Our target was a SLAP domain-containing protein from Cerasibacillus terrae, or possibly one domain of it. The site combined helices, strands and loops, with aromatic side chains lying among polar and charged ones.

Target sequence: MLLETQLKLDLDPAWEKTLSGTQKQQLQGKVSTLDHSIDLFHIICFHTNQKKNGGFVLSLLLCNYLKQSLPLNQVKIDITNREKGVFINGEFTPHIVLKPRTVKPWSFIFEPEQTTIRNKHFTEGTITFQITSNENPILYHDTFIM

We began with this 84-residue minibinder: SSSNIRDLLRRLRPLLRIAKGQYSKKRAEEIEKAEKIVEELEEQADDDEEVARKARQILIDKYDVLGDAWGFEEVVEELLEEFQ

A model of the two together, with the target as the first chain:
Amino acid sequence: MLLETQLKLDLDPAWEKTLSGTQKQQLQGKVSTLDHSIDLFHIICFHTNQKKNGGFVLSLLLCNYLKQSLPLNQVKIDITNREKGVFINGEFTPHIVLKPRTVKPWSFIFEPEQTTIRNKHFTEGTITFQITSNENPILYHDTFIM
Amino acid sequence: SSSNIRDLLRRLRPLLRIAKGQYSKKRAEEIEKAEKIVEELEEQADDDEEVARKARQILIDKYDVLGDAWGFEEVVEELLEEFQ
């Protein structure tokens, strides 16, 4: 099996020390099921939480299928579902670097002021994920399933 | 004891760094201020009662912010119980 056909999980050291063995195994399992033949940037949702205060937590696998590092110093995220009355948006400064051929878990936390969810049974939508700090900005736009 | 407070500061700093990267710009700036205070307290590295009070206050003030991150809920509860 060629190493280039499989992405490696890159856990931030803080999560490495705090996640349970079960949580780590769940993440590794999701990484193992990815299509490793893609040559681009991709995101996968693995957890969401609608906060009691009206905010929203979006937990993603940030997948760098490229053979070069991909810095994420500034990011803009928009999530919409017109039918469910969902409009969520935010701008973030994660200051992380996706190593070549790696998957990095990361959460984005939206404040109540950034979050409109009319129908709480929202399970899918359209996501736009912009890496705005790169010399060549990357835009990811897809149907997004929670 | 001072060793307990030094341990709190060492454990708190990476959590603040992660939280800073997960929130939007305004909240991230607030978290960065707390992160810098923790760095300053770590450099003092003494048995000062005031350092201990400030460290515990930062943990209390940022409890909700730290606990919102996926996978951090239990460690933040443990820290609060250990360093009340």
């Amino acid at each position: 099996m060629l190493l280039e056909t499989q992405l490696k999980l890159d856990l931030d050291p803080a999560w490495e020390k705090t996640l349970s063995g079960t949580q780590k195994q769940q993440l590794q399992g999701k990484v193992s099921t990815l299509d490793h033949s893609i040559d681009l940037f991709h995101i996968i949702c693995f957890h969401t939480n609608q906060k009691k205060n009206g905010g929203f937590v979006l937990s993603l696998l940030l997948c760098n299928y490229l053979k070069q590092s991909l810095p994420l110093n500034q990011v803009k995220i928009d999530i919409t579902n017109r039918e469910k009355g969902v409009f969520i948006n935010g701008e973030f400064t994660p200051h992380i670097v996706l190593k070549p051929r790696t998957v990095k878990p990361w959460s984005f936390i939206f404040e109540p002021e950034q979050t409109t969810i009319r129908n709480k049974h929202f399970t899918e939508g359209t996501i736009t994920f912009q890496i705005t700090s790169n010399e060549n900005p990357i835009l990811y736009h897809d149907t997004f399933i929670m | 004891s001072s060793s307990n407070i030094r341990d709190l500061l060492r454990r708190l700093r990476p959590l603040l760094r992660i939280a800073k990267g997960q929130y939007s710009k305004k909240r991230a700036e607030e978290i960065e201020k707390a992160e810098k205070i923790v760095e300053e307290l770590e450099e003092q590295a003494d048995d000062d009662e005031e350092v201990a009070r400030k460290a515990r206050q930062i943990l209390i003030d940022k409890y909700d912010v730290l606990g919102d991150a996926w996978g951090f809920e239990e460690v933040v509860e443990e820290l609060l119980e250990e360093f009340q």

Every structure and binding effect you will meet here was computed, not measured. Each mutant was compared with the template, the best design up to that point.

## Mutant 1

Together, I18->L in the binder's first helix and Y23->F in the following loop were a predicted loss for binding. Leucine kept isoleucine's contacts with target D12, A14, W15 and W106. Phenylalanine still touched target I109 but lost E111, so the missing hydroxyl may have mattered.

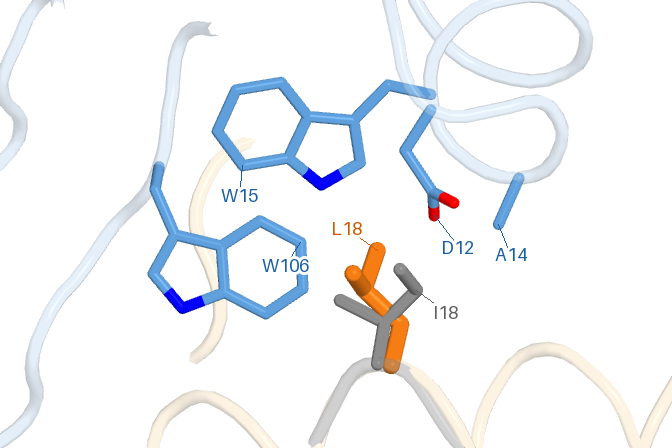
I18->L beside target D12, A14, W15 and W106, with the old side chain gray, the new orange and the target blue. In every panel, a dashed line is a polar contact in that particular model; the description keeps to bonds found in a majority of the models.

## Mutant 2

With A28->Q in place in the second helix, predicted binding was about the same as for the template. Alanine had grazed target T93, and glutamine hydrogen-bonded to it. Perhaps that bond merely replaced one to water. We kept the template.

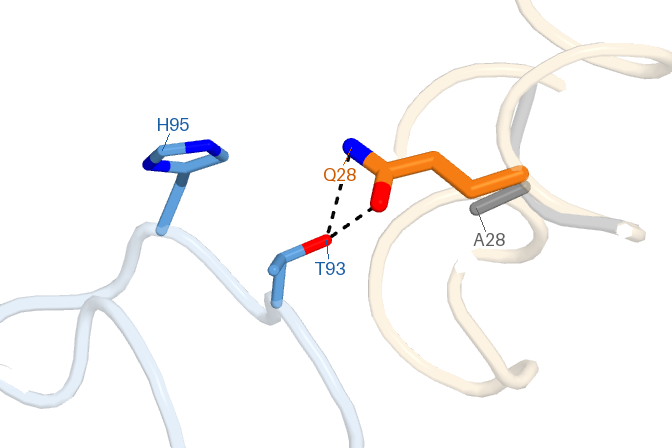
A28->Q near target T93 and H95.

## Mutant 3

As a result of the loop substitutions A69->M and W70->T, predicted affinity was lost. Binder W70 had lain against target L19, Q23, L27, F46 and H47, with a backbone hydrogen bond to W15. Little threonine only brushed target S107, and methionine found no stable partner. Losing the broad indole ring was the likely cost.

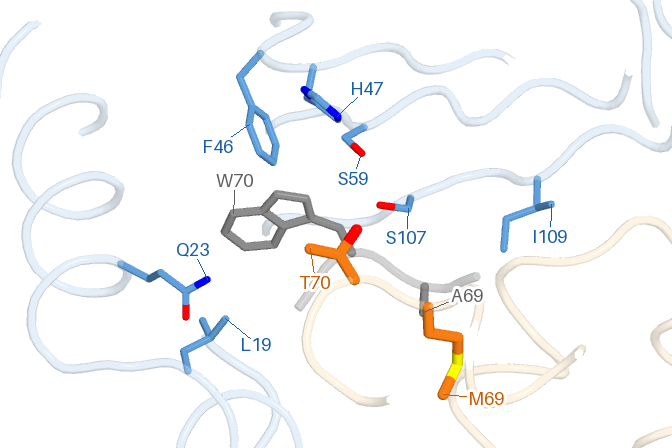
W70->T and A69->M with target L19, Q23, F46, H47, S107 and I109.

## Mutant 4

Here F72->D, in the fourth helix, lowered predicted binding. Phenylalanine had rested on target W15 and T18, whereas aspartate made no lasting contact, and binder W70 traded some partners. This single substitution suggested that the patch favored a nonpolar ring over a charge.

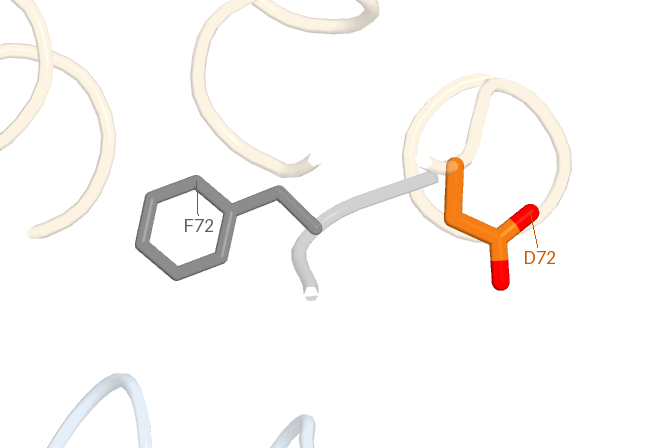
F72->D, with the old binder overlaid on the new pose.

## Mutant 5

Combining R17->K in the first helix with F72->D destabilized the modelled complex. Lysine kept the positive charge but not arginine's salt bridge to target D12, perhaps for lack of reach. Aspartate now hydrogen-bonded to target Q23, apparently a poor exchange for the ring.

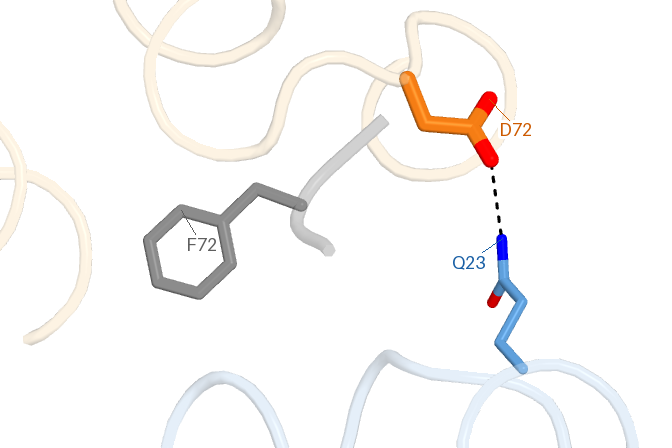
F72->D near target Q23, with the old binder overlaid on the new pose.

## Mutant 6

In comparison to the template, the binder carrying G21->T in the first helix and W70->H showed a large loss of predicted affinity. No reliable pose emerged, so we could not read new contacts. Glycine's backbone had hydrogen-bonded to target W106. Threonine may have crowded that approach, while histidine offered a smaller, more polar ring than tryptophan.

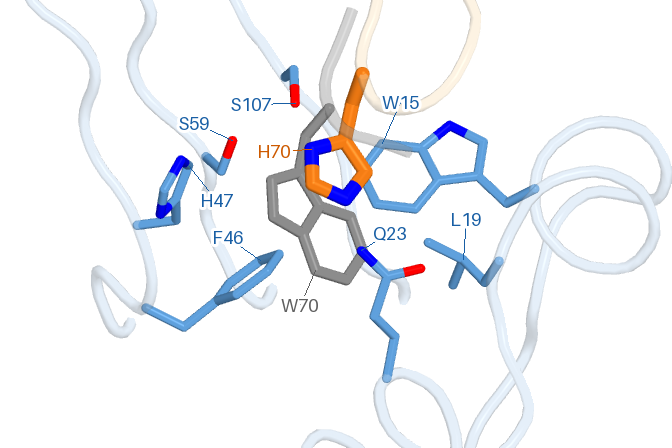
W70->H with target W15, L19, Q23, F46 and H47.

## Mutant 7

The pair G21->S and F72->A was a large predicted loss for binding. Serine touched target P94 and W106 but gave up glycine's backbone hydrogen bond. Alanine no longer reached target W15 or T18. Either could have hurt.

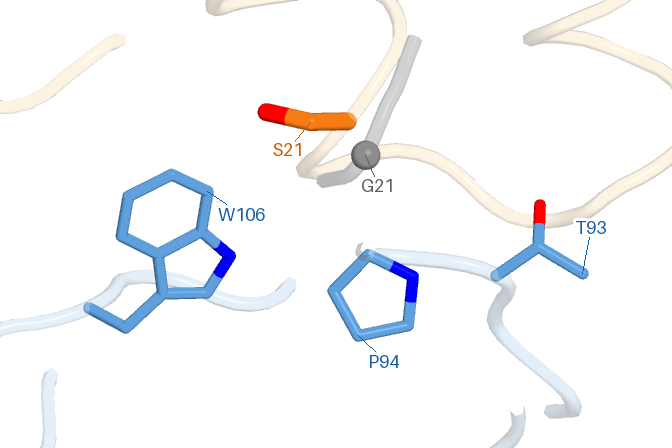
G21->S beside target T93, P94 and W106.

## Mutant 8

With S24->N in place in the first loop, predicted binding was stronger than for the template. Like serine, asparagine only skimmed target E91, F92, E111 and Q114, although binder D68 picked up target I109. The contacts did not really explain the gain. This mutant became the template.

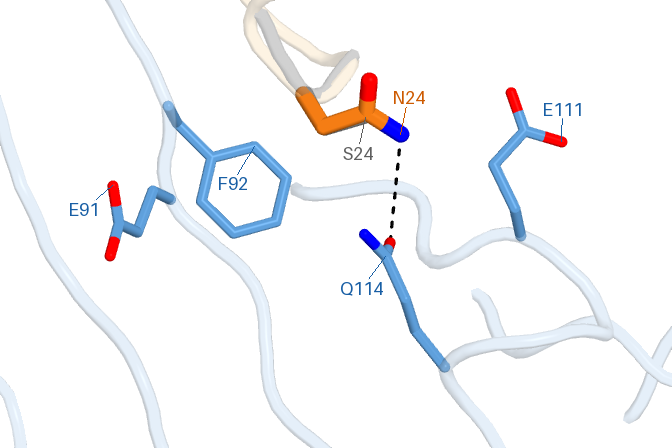
S24->N near target E91, F92, E111 and Q114.

## Mutant 9

As a result of I18->H and the loop substitution G71->Q, predicted affinity fell sharply. Histidine kept isoleucine's partners and added hydrogen bonds to target D12 and W15. Glutamine pressed on target W15 and L19, where glycine had made little contact. But binder R17 lost its salt bridge and binder W70 lost target L19, so the newcomers may have displaced useful neighbors.

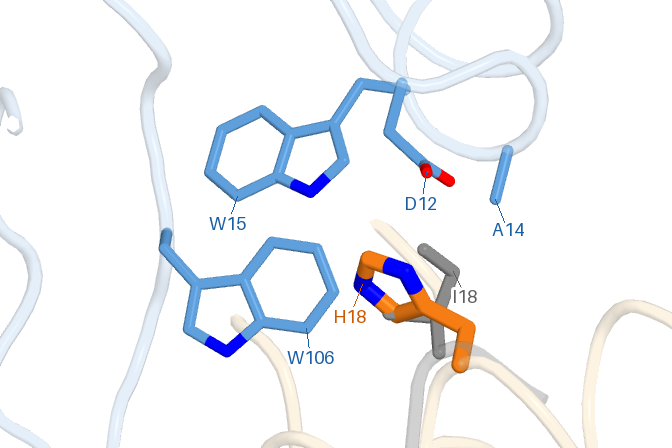
I18->H beside target D12, A14, W15 and W106.

## Mutant 10

Here Q22->M, in the first helix, together with W70->M lowered predicted binding. M22 kept glutamine's contacts with target W106, S107 and I109, including the backbone hydrogen bond to I109, and added W15. M70 retained target W15, L19 and F46 but lost Q23, Q26, L27 and H47. A thin chain apparently covered this surface less well than a flat ring.

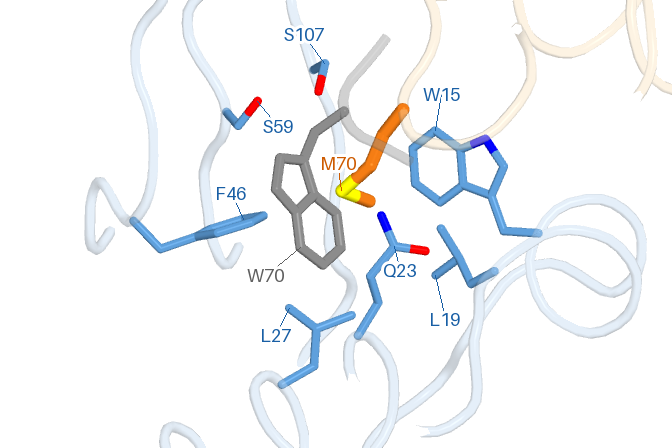
W70->M with target W15, L19, Q23, L27 and F46.

## Mutant 11

Pairing I18->W with R27->E in the second helix strongly destabilized the modelled complex. There was no trustworthy pose to inspect. Tryptophan may have been too bulky for isoleucine's place against target W15 and W106, and glutamate put a negative charge where arginine had paired with target E111.

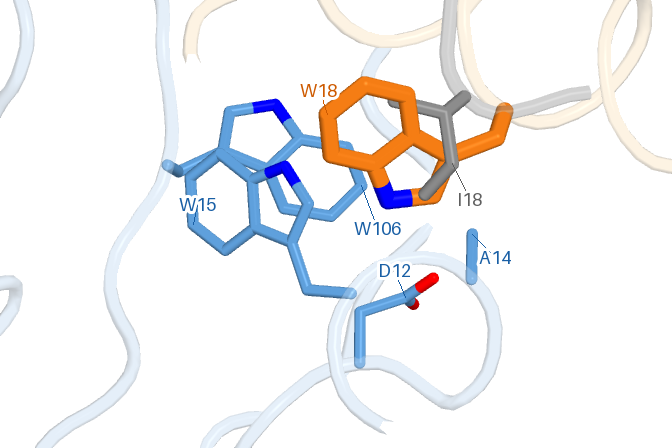
I18->W with target D12, A14, W15 and W106.

## Mutant 12

In comparison to the template, the binder carrying I18->M and Q22->M showed a gain in predicted affinity. M18 kept isoleucine's partners, M22 again reached target W15, and binder W70 regained its backbone hydrogen bond to that residue. Flexible, nonpolar methionines plausibly fitted well around the target's tryptophans, though we could not divide the credit. Both went into the template.

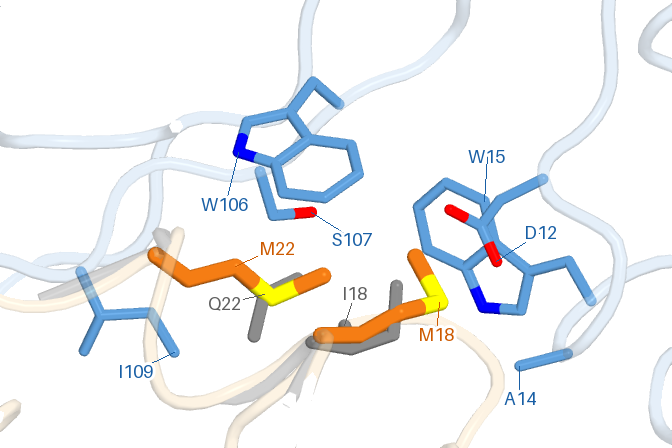
Q22->M and I18->M with target D12, A14, W15, W106, S107 and I109.

## Mutant 13

Together, D68->A in the third helix and G71->Q were a large predicted loss for binding. Alanine gave up aspartate's salt bridge to target K51 but lay against K51 and I109. Glutamine again pushed onto target W15 and L19. Binder W70 lost its hold on W15, and binder R17 its salt bridge, echoing the disruption in mutant 9.

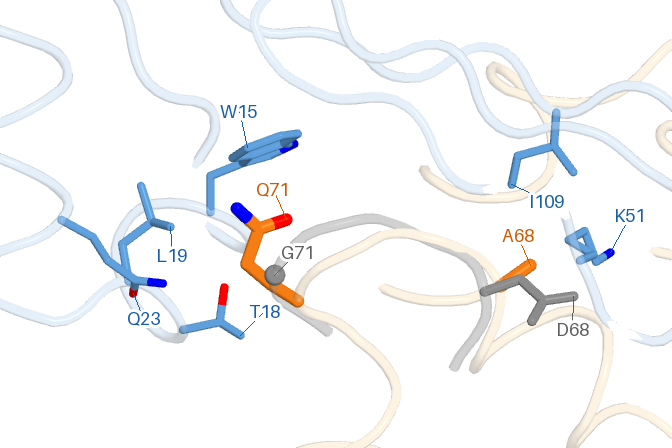
G71->Q and D68->A with target W15, T18, L19, Q23, K51 and I109.

## Mutant 14

With L8->A in the first helix and D68->A in place, predicted binding was stronger than for the template. Neither leucine nor alanine at position 8 made lasting target contact. A68 again exchanged the salt bridge for nonpolar contact with target K51 and I109, this time with the other contacts intact. That pointed to G71->Q as the previous mutant's problem, although L8->A could have helped indirectly. We carried both substitutions forward.

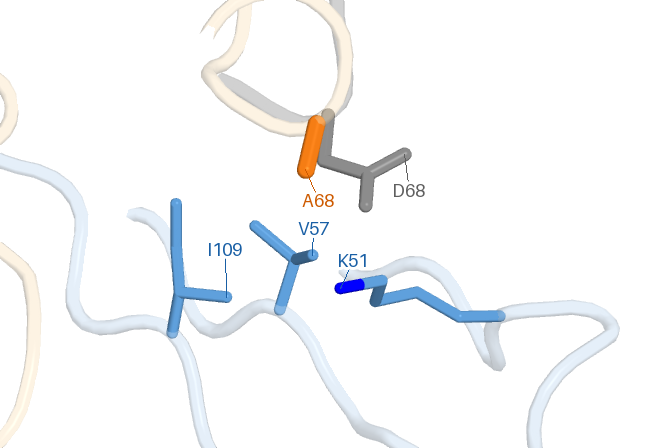
D68->A beside target K51, V57 and I109.

## Mutant 15

As a result of W70->T and F72->L, much predicted affinity was lost. Threonine kept the backbone hydrogen bond to target W15 but none of tryptophan's packing, and binder A68 lost its contacts too. Leucine held target W15 and added T18, which apparently could not make up for the missing indole.

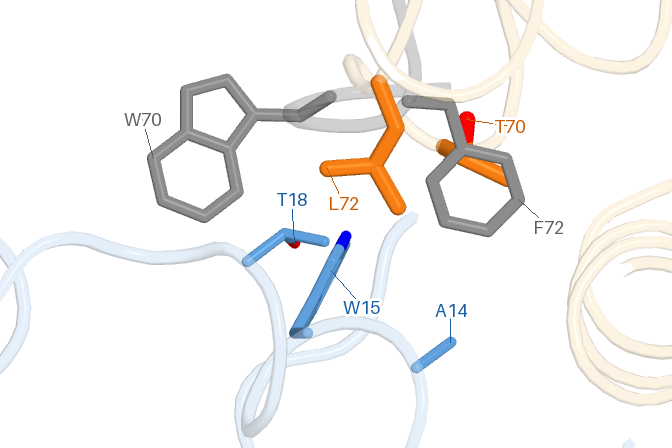
W70->T and F72->L near target A14, W15 and T18, with the old binder overlaid on the new pose.

## Mutant 16

Here K20->Y, in the first helix, together with R27->E lowered predicted binding. Tyrosine, like lysine, only grazed target T93, and also brushed H95. Glutamate turned the salt bridge with target E111 into a meeting of like charges, a probable penalty. Binder R17 also lost its bridge to target D12.

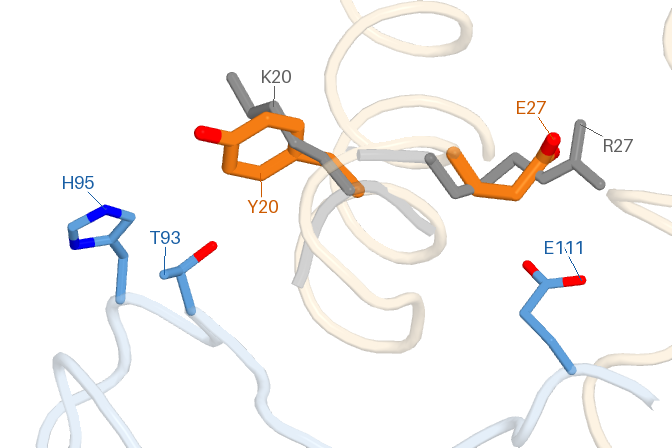
R27->E and K20->Y near target T93, H95 and E111.

## What the predictions favored

The best design was mutant 14, carrying L8->A, I18->M, Q22->M, S24->N and D68->A. Its interface was modelled with confidence, and its predicted binding was far better than at the start.

Final sequence: SSSNIRDALRRLRPLLRMAKGMYNKKRAEEIEKAEKIVEELEEQADDDEEVARKARQILIDKYDVLGAAWGFEEVVEELLEEFQ

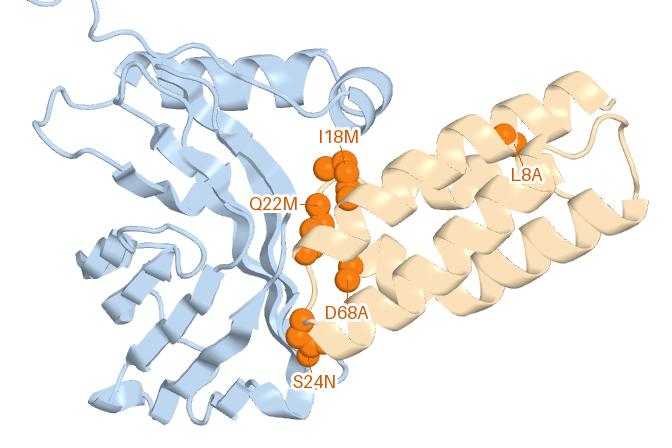
The final complex, with the target pale blue, the binder pale orange and the substituted side chains as orange spheres.

So what did this target want? The predictions favored a nonpolar core around its W15 and W106. On the binder, that meant flexible methionines at 18 and 22, phenylalanine at 72, and tryptophan at 70, whose ring also covered target L19, L27, F46 and H47. Backbone hydrogen bonds from binder positions 21, 22 and 70 tied this core down.

Around it, they favored binder R17 and R27 facing target D12 and E111, and binder Y23 against target I109 and E111. Alanine served at 68 despite the lost salt bridge, and asparagine helped at 24 for unclear reasons.

They argued against shrinking binder W70, placing acids at 27 or 72, or adding side chains to the glycines at 21 and 71, although most of that evidence came from paired substitutions. And an extra hydrogen bond was, by itself, no promise of stronger predicted binding.